# Designing a minibinder for a dioxygenase beta subunit

The binder covers a helix and its neighbouring strand and loops on a bacterial aromatic-ring-hydroxylating dioxygenase subunit beta, a surface mixing charged, polar and hydrophobic residues.

Target sequence: MENNPQVDDATYRRILNFLYDEAELFDQHAYGRWLERVTPDIRYRMPGRGFYEGQAPQSQFVNGYFDDDYATLATRIELWSRPSTTTAESPPTITRHFVTNIRAYDGGQPGTFLVTSHVLVFRVRPTQSTPYFFSGRREDRLREEGGELRLAARDILMDEVVLMSPNLSFLV

Starting 75-residue minibinder: MNREELVEIARKLLEKLGYNDLTDEEVRRILRTIMKKAGVSDEMDYDTFLMWSFRFLGQFSYEQVKEALEEVMNE

Structure prediction before any mutation:
């Protein structure tokens, strides 16, 4: 990724706005609208912990929290938007996505871009006073289709190493 | 457990977790997604189904899914 030239300023601005618009959709729980901004061949991944010094394997997605293609994402989002009689997500969790440290590089083919960012998600359940923070790094592949940017891949490396039983009901 | 048994178990599990209006097609799509993530196509044992259902559903704790599934299996 660092070996590719950086995008020009106009392209960087488009990418910045794409990521900020995405963060707004996540915070509005507008995941169906977010699906309109991904490619049909999307791969959305967040591996579990366990990548250790000197022993870090390359297959980081075997036991991940997300390893989704388009159909899996659509199914997950459909379930998340349905009413449930349990109290797990009723009322819905409040989130705020902060996206920073955005770097954007040419992807090696016309209309493709490699983008890295840091994400911090503030989350609170309305019935609780103690917030949760998710911190991570994202490595994205964006593709231009019909003059519009779309997300083609997202790999999320979370900073928290003690997630034995996380309930992730939001996208990153 | 074979696919048709899993469809019925999945439907009942989802109902216990509060999803009461799923069509047969929707349940089958959810099950297909869970089986795909587990790397299987036709059958799945209990522990594997529990693990991947928990991971896929996302809104529930492991204990919530486990208890609901135990209730389904004890019917």
């Amino acid at each position: 990724m660092e070996n590719n030239p950086q995008v020009d300023d106009a392209t960087y601005r488009r990418i910045l706005n794409f990521l900020y618009d995405e963060a707004e959709l996540f915070d509005q729980h507008a995941y169906g609208r977010w699906l309109e901004r991904v490619t049909p061949d999307i791969r959305y991944r967040m591996p579990g912990r366990g990548f250790y010094e000197g022993q870090a394997p390359q297959s980081q997605f075997v036991n991940g929290y997300f390893d989704d293609d388009y159909a899996t994402l659509a199914t997950r989002i459909e379930l998340w938007s349905r009413p449930s009689t349990t109290t797990a997500e009723s009322p819905p969790t409040i989130t705020r996505h902060f996206v920073t440290n955005i770097r954007a590089y040419d992807g090696g083919q016309p209309g493709t871009f490699l983008v890295t960012s840091h994400v911090l998600v503030f989350r609170v359940r309305p019935t609780q006073s103690t917030p949760y923070f998710f911190s991570g790094r994202r490595e994205d592949r964006l593709r231009e289709e019909g003059g519009e940017l779309r997300l083609a891949a997202r790999d999320i490396l979370m900073d928290e190493v003690v997630l034995m039983s996380p309930n992730l009901s939001f996208l990153v | 457990m074979n696919r048709e048994e899993l469809v019925e178990i999945a439907r009942k599990l989802l109902e216990k977790l509060g999803y009461n209006d799923l069509t047969d097609e929707e349940v089958r799509r959810i099950l297909r997604t869970i089986m795909k993530k587990a790397g299987v196509s036709d059958e799945m044992d209990y522990d594997t189904f529990l693990m991947w259902s928990f991971r896929f559903l996302g809104q529930f704790s492991y204990e919530q899914v486990k208890e609901a599934l135990e209730e389904v299996m004890n019917e």

The structures and binding effects here are a model's plausible guesses, and none has been measured. Mutations are always in the binder, and their contact partners belong to the target. Each design is built on and compared with the current lead, initially the starting sequence.

## R29K

Q: What does R29K do in helix 2?

A: Predicted affinity is about unchanged, so the current lead stays. Arginine forms a salt bridge with target E78, whereas lysine only grazes T75. The bridge appears to contribute little.

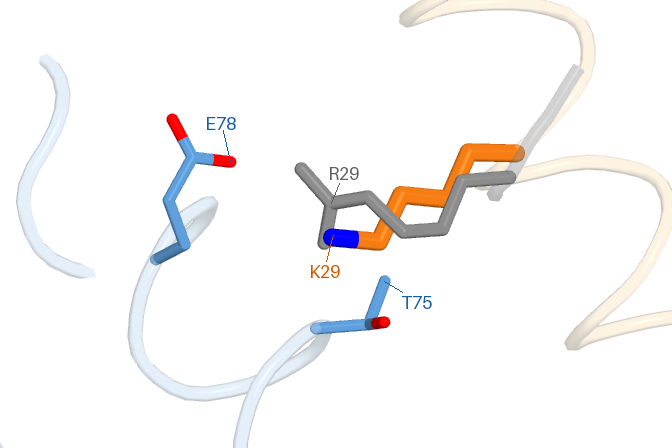
R29K near target T75 and E78, with the old side chain gray, the new one orange and target residues blue. Only one of the repeated predictions is pictured each time, with dashes for its possible hydrogen bonds; some don't hold up in repeat predictions, and the text doesn't count them.

## Y19H, I30L, F54R and F60L

Q: How do loop mutations Y19H and F60L fare with helical I30L and F54R?

A: Predicted affinity decreases sharply, and the set is dropped. Beforehand, binder Y19 and I30 rest against target L79, F60 meets T86 and A88, and F54 brushes P166 and N167. The variant cannot be placed reliably, so poorer hydrophobic cover for L79 is only one possible cause.

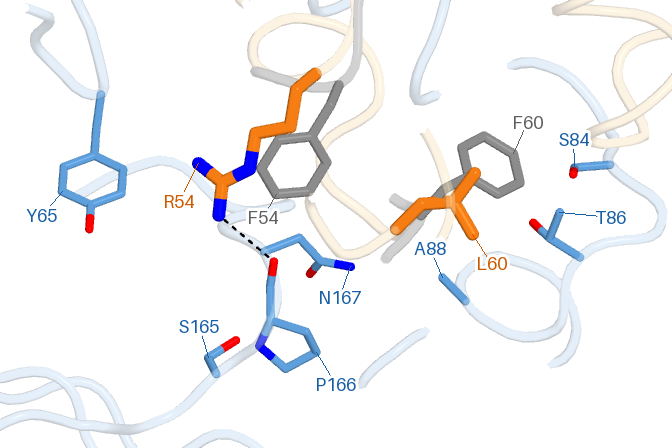
F60L and F54R with target residues including T86, A88, P166 and N167.

## F60N

Q: What if F60N puts a small polar side chain in the loop after helix 3?

A: It is computed to be roughly neutral and is not kept. Packing against target T86 and A88 fades to light contact, while binder G58 gains a backbone hydrogen bond with target S169. The ring seems dispensable, or the new bond compensates.

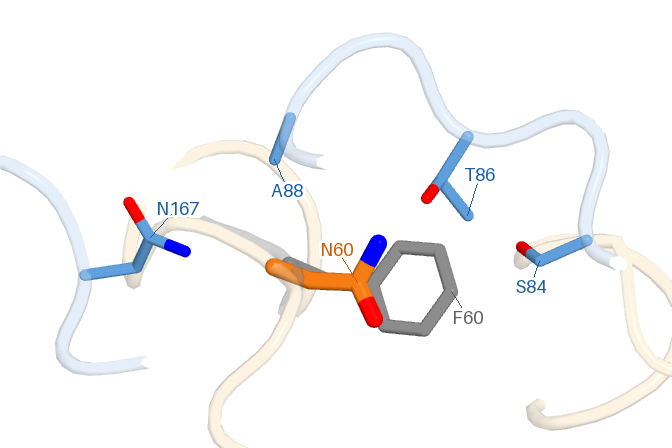
F60N beside target S84, T86, A88 and N167.

## G58S

Q: What happens when G58S adds a side chain to that loop?

A: It is expected to enhance affinity, and this design becomes the current lead. Serine retains glycine's backbone hydrogen bond with target L168, packs against that residue, and adds hydrogen bonds to its backbone and to R76. A small hydroxyl probably suits these polar partners, and replacing glycine may steady the loop. Elsewhere, binder L17 and Y19 gain hydrogen bonds, while Q59 and F60 lose some packing.

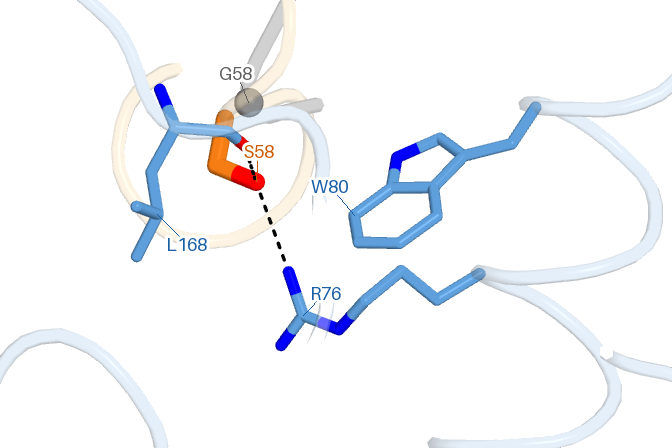
G58S among target R76, W80 and L168.

## L17Y and Q59Y

Q: What comes of L17Y in helix 1 together with loop mutation Q59Y?

A: The pair is expected to hurt binding and is discarded. In the current lead, the backbone of binder L17 bonds to target S84 and T86, while binder Q59 lies against W80 and bonds to N167. No dependable arrangement emerges for the variant, so contacts cannot explain the loss.

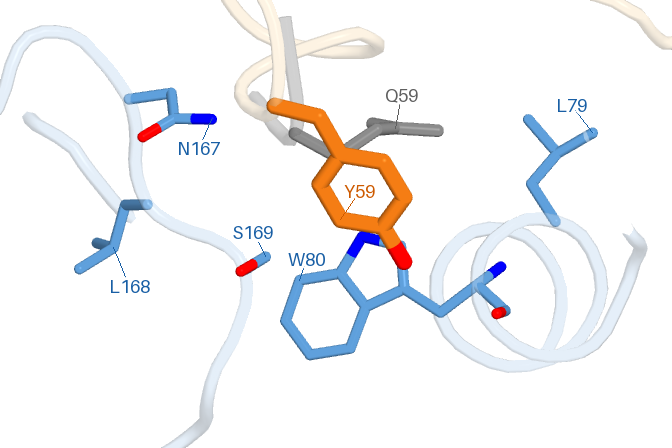
Q59Y laid onto the earlier design's pose, near target W80 and N167.

## L17I, L22Y, I30R and S58D

Q: How does the complex respond to L17I, L22Y, I30R and S58D?

A: The set is predicted to destabilize the complex greatly and is dropped. Binder L17, L22, I30 and S58 ordinarily engage target S84, R82, L79 and L168, respectively; their replacements' contacts are uncertain. New charges beside those target leucines could be costly, but no mutation is isolated.

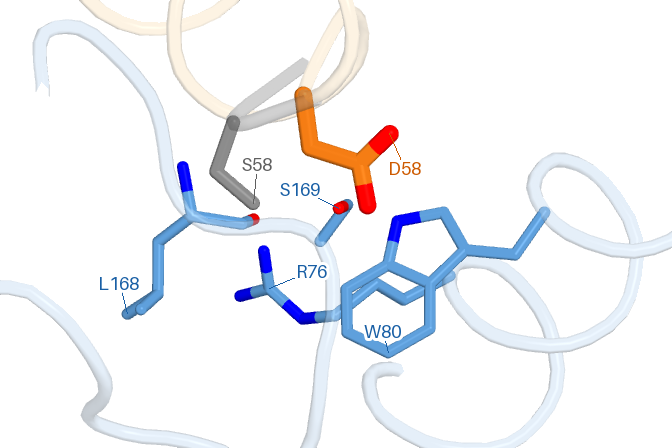
S58D laid onto the earlier design's pose, near target R76, W80 and L168.

## K37L and E43D

Q: What follows from K37L in helix 2 and E43D in the next loop?

A: Predicted affinity increases greatly, and both enter the current lead. Lysine bonds to the backbone of target D67 and forms a salt bridge with D68, but sits near positively charged R76. Leucine instead packs against D67 and T72, and binder K36 and R55 gain hydrogen bonds. Relief of charge repulsion is a plausible reason. Position 43 has no stable contact either way, though its contribution cannot be separated.

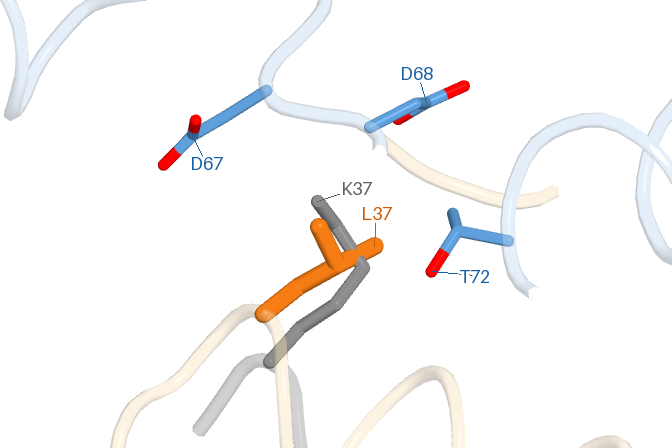
K37L with target D67, D68 and T72.

## T33S, K36H, F54M and R55K

Q: What about T33S and K36H in helix 2, with F54M and R55K in helix 3?

A: The combination is computed to be favorable and becomes the current lead. Binder S33 preserves packing against target T72. H36 trades a D69 salt bridge and a T72 hydrogen bond for D69 packing and a bond to the D67 backbone. M54 loses a faint P166 contact. K55 gives up N63 packing but bonds to the backbone of V62 as well as G64. The added bonds to target backbone may explain the shared gain.

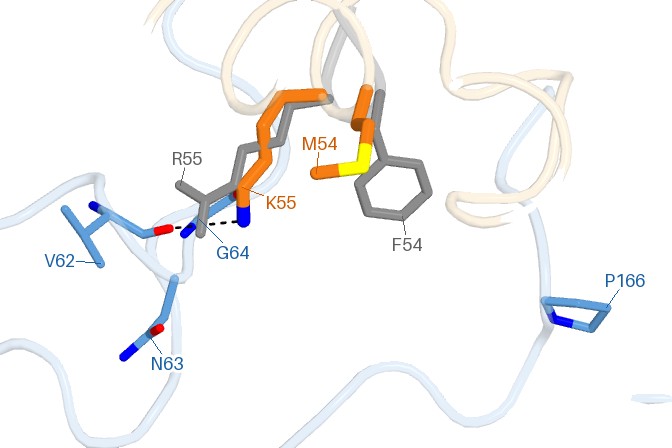
R55K and F54M with target V62, N63, G64 and P166.

## Q59F

Q: How does Q59F alone affect the loop's grip?

A: It is expected to reduce affinity, so glutamine stays. Phenylalanine still meets target W80 and adds E89 and S169, but its backbone bonds to T87 and A88 instead of N167. Binder G18 also loses its backbone bond with target T85. This rearrangement may cost more than the extra packing returns.

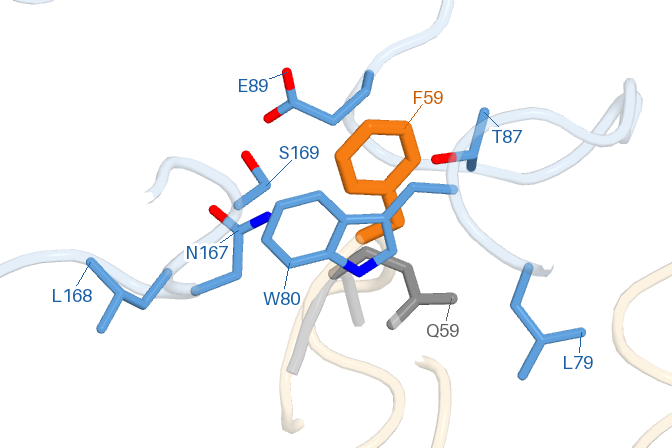
Q59F amid target residues including W80, T87, E89 and S169.

## S33V, H36K, L37K and K55R

Q: What if S33V accompanies the helical reversions H36K, L37K and K55R?

A: Predicted affinity decreases, and the current lead stands. Binder V33 adds contact with target T75, and K36 and K37 regain salt bridges with D69 and D68. However, leucine's packing disappears, and R55 leans on Y65 instead of bonding to the V62 and G64 backbones. The salt bridges apparently do not make up the difference.

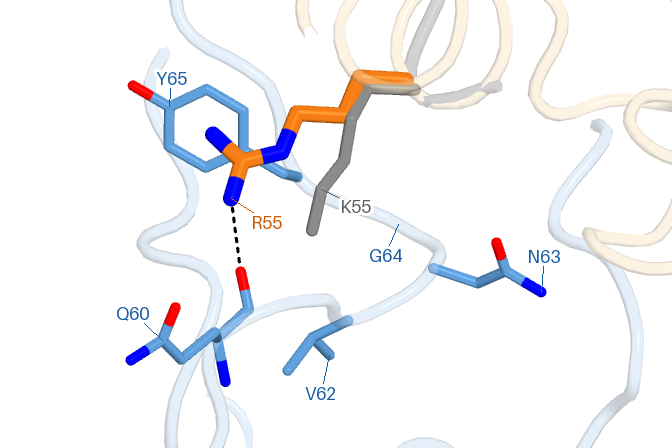
K55R near target V62, N63, G64 and Y65.

## E26F, K55L, F56L and F60D

Q: Where do helical E26F, K55L and F56L take the design alongside loop mutation F60D?

A: They are computed to be strongly unfavorable and are discarded. Binder F26 replaces a salt bridge to target R82 with packing, L55 cannot bond to the V62 and G64 backbones, and L56 no longer reaches T72 or T75. D60 swaps T87 packing for a T86 hydrogen bond. Lost polar anchors and thinner coverage of the target helix may both matter.

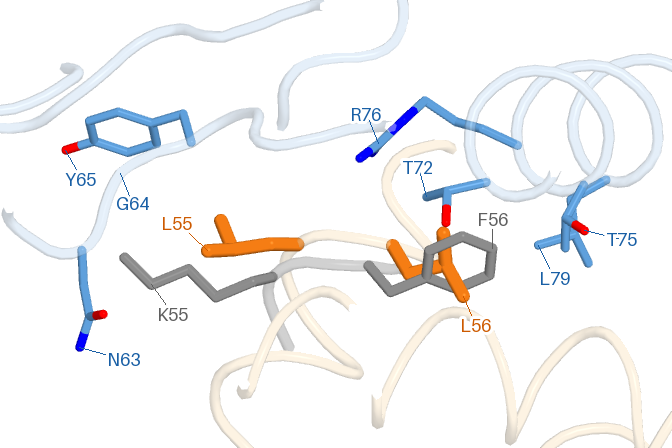
F56L and K55L with target residues including G64, Y65, T72, R76 and L79.

## D21E

Q: Does D21E matter in the loop after helix 1?

A: Predicted affinity hardly moves, and aspartate stays. Either acid only skims target R82, so the extra length seems to offer nothing.

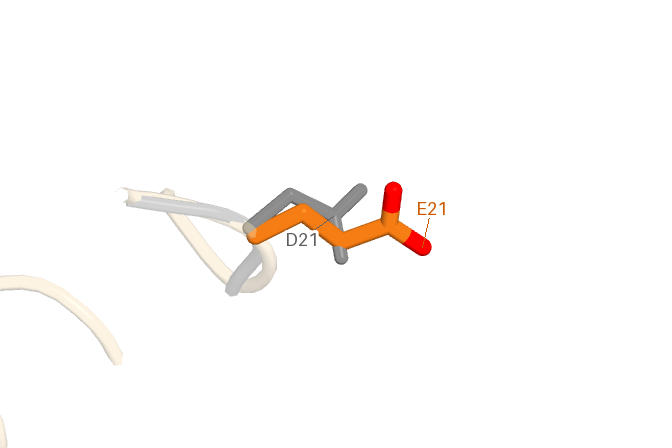
D21E, with no target residue close enough to draw.

## L17E and S61D

Q: What is the effect of L17E in helix 1 with loop mutation S61D?

A: They are expected to reduce affinity severely, and neither is kept. Binder L17 bonds through its backbone to target S84 and T86, and binder S61 rests against P166. Acids may be awkward beside these uncharged partners, but the variant's placement is too uncertain to tell.

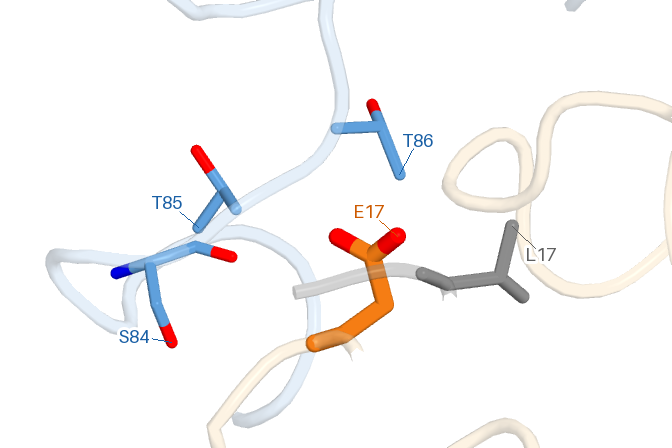
L17E beside target S84, T85 and T86.

## D21E, L22M, R32Y and L37F

Q: How do loop mutations D21E and L22M combine with R32Y and L37F in helix 2?

A: They are predicted to destabilize the complex substantially and are dropped. Contacts with target R82 change little, but binder Y32 loses arginine's salt bridge with D69, and F37 leaves T72 for F66 and D68 while retaining D67. Binder K55 also loses bonds to G64 and R76. The missing charge or the bulkier ring could be responsible.

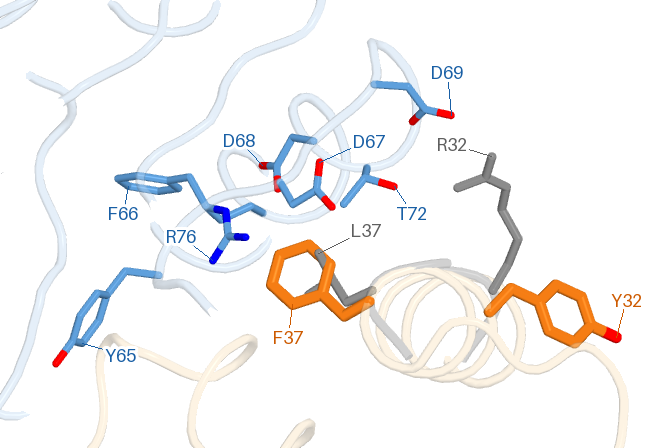
L37F and R32Y with target residues including F66, D67, D69 and T72.

## S58V and S61T

Q: What do the branched side chains of S58V and S61T do after helix 3?

A: They are expected to hurt binding, so both serines stay. Binder V58 adds packing against target W80 but lacks the hydroxyl that bonds to the L168 backbone, while T61 still meets P166. As with Q59F, binder position 59 bonds to target T87 and A88 and binder G18 loses T85, suggesting a similar unhelpful shift.

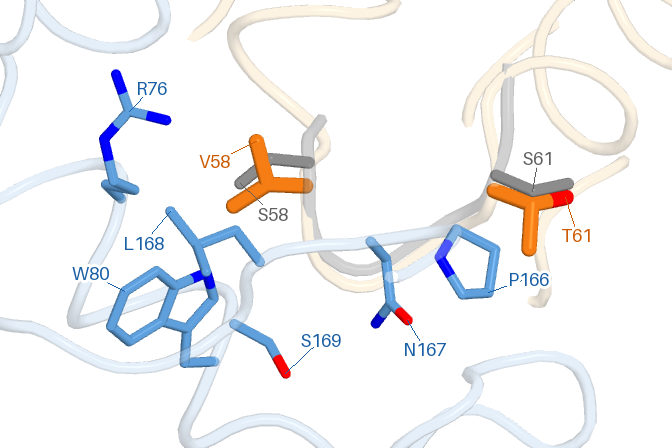
S58V and S61T with target residues including W80, P166 and L168.

## What this target wants from a binder

The best design carries T33S, K36H, K37L, E43D, F54M, R55K and G58S. Its interface is confidently modelled, and its predicted affinity is far above the starting design's.

Final sequence: MNREELVEIARKLLEKLGYNDLTDEEVRRILRSIMHLAGVSDDMDYDTFLMWSMKFLSQFSYEQVKEALEEVMNE

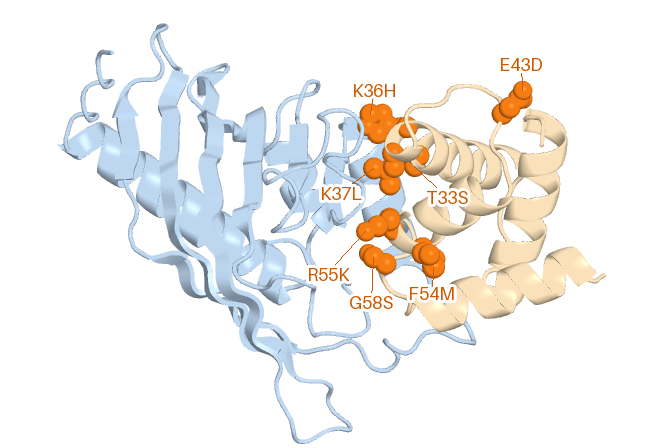
The final complex, with the target pale blue, the binder pale orange and side chains that differ from the start as orange spheres.

The predictions favor hydrophobic coverage of target T72, T75 and L79 by binder Y19, I30, L37 and F56. Around it, they favor a small hydroxyl at binder position 58 for target L168, and glutamine over phenylalanine at 59. Binder H36 and K55 supply hydrogen bonds to target backbone, while E26 and R32 pair with target R82 and D69. Of these preferences, only those at 58 and 59 rest on single mutations.

The tested single swaps at binder positions 21, 29 and 60 make little predicted difference. Combined mutations argue, less certainly, against lysine or a bulky ring at 37, a smaller side chain at 56, and new charges at 17, 30, 58 or 61. Overall, the predictions favor snug packing and bonds to target backbone over simply adding bulk or salt bridges.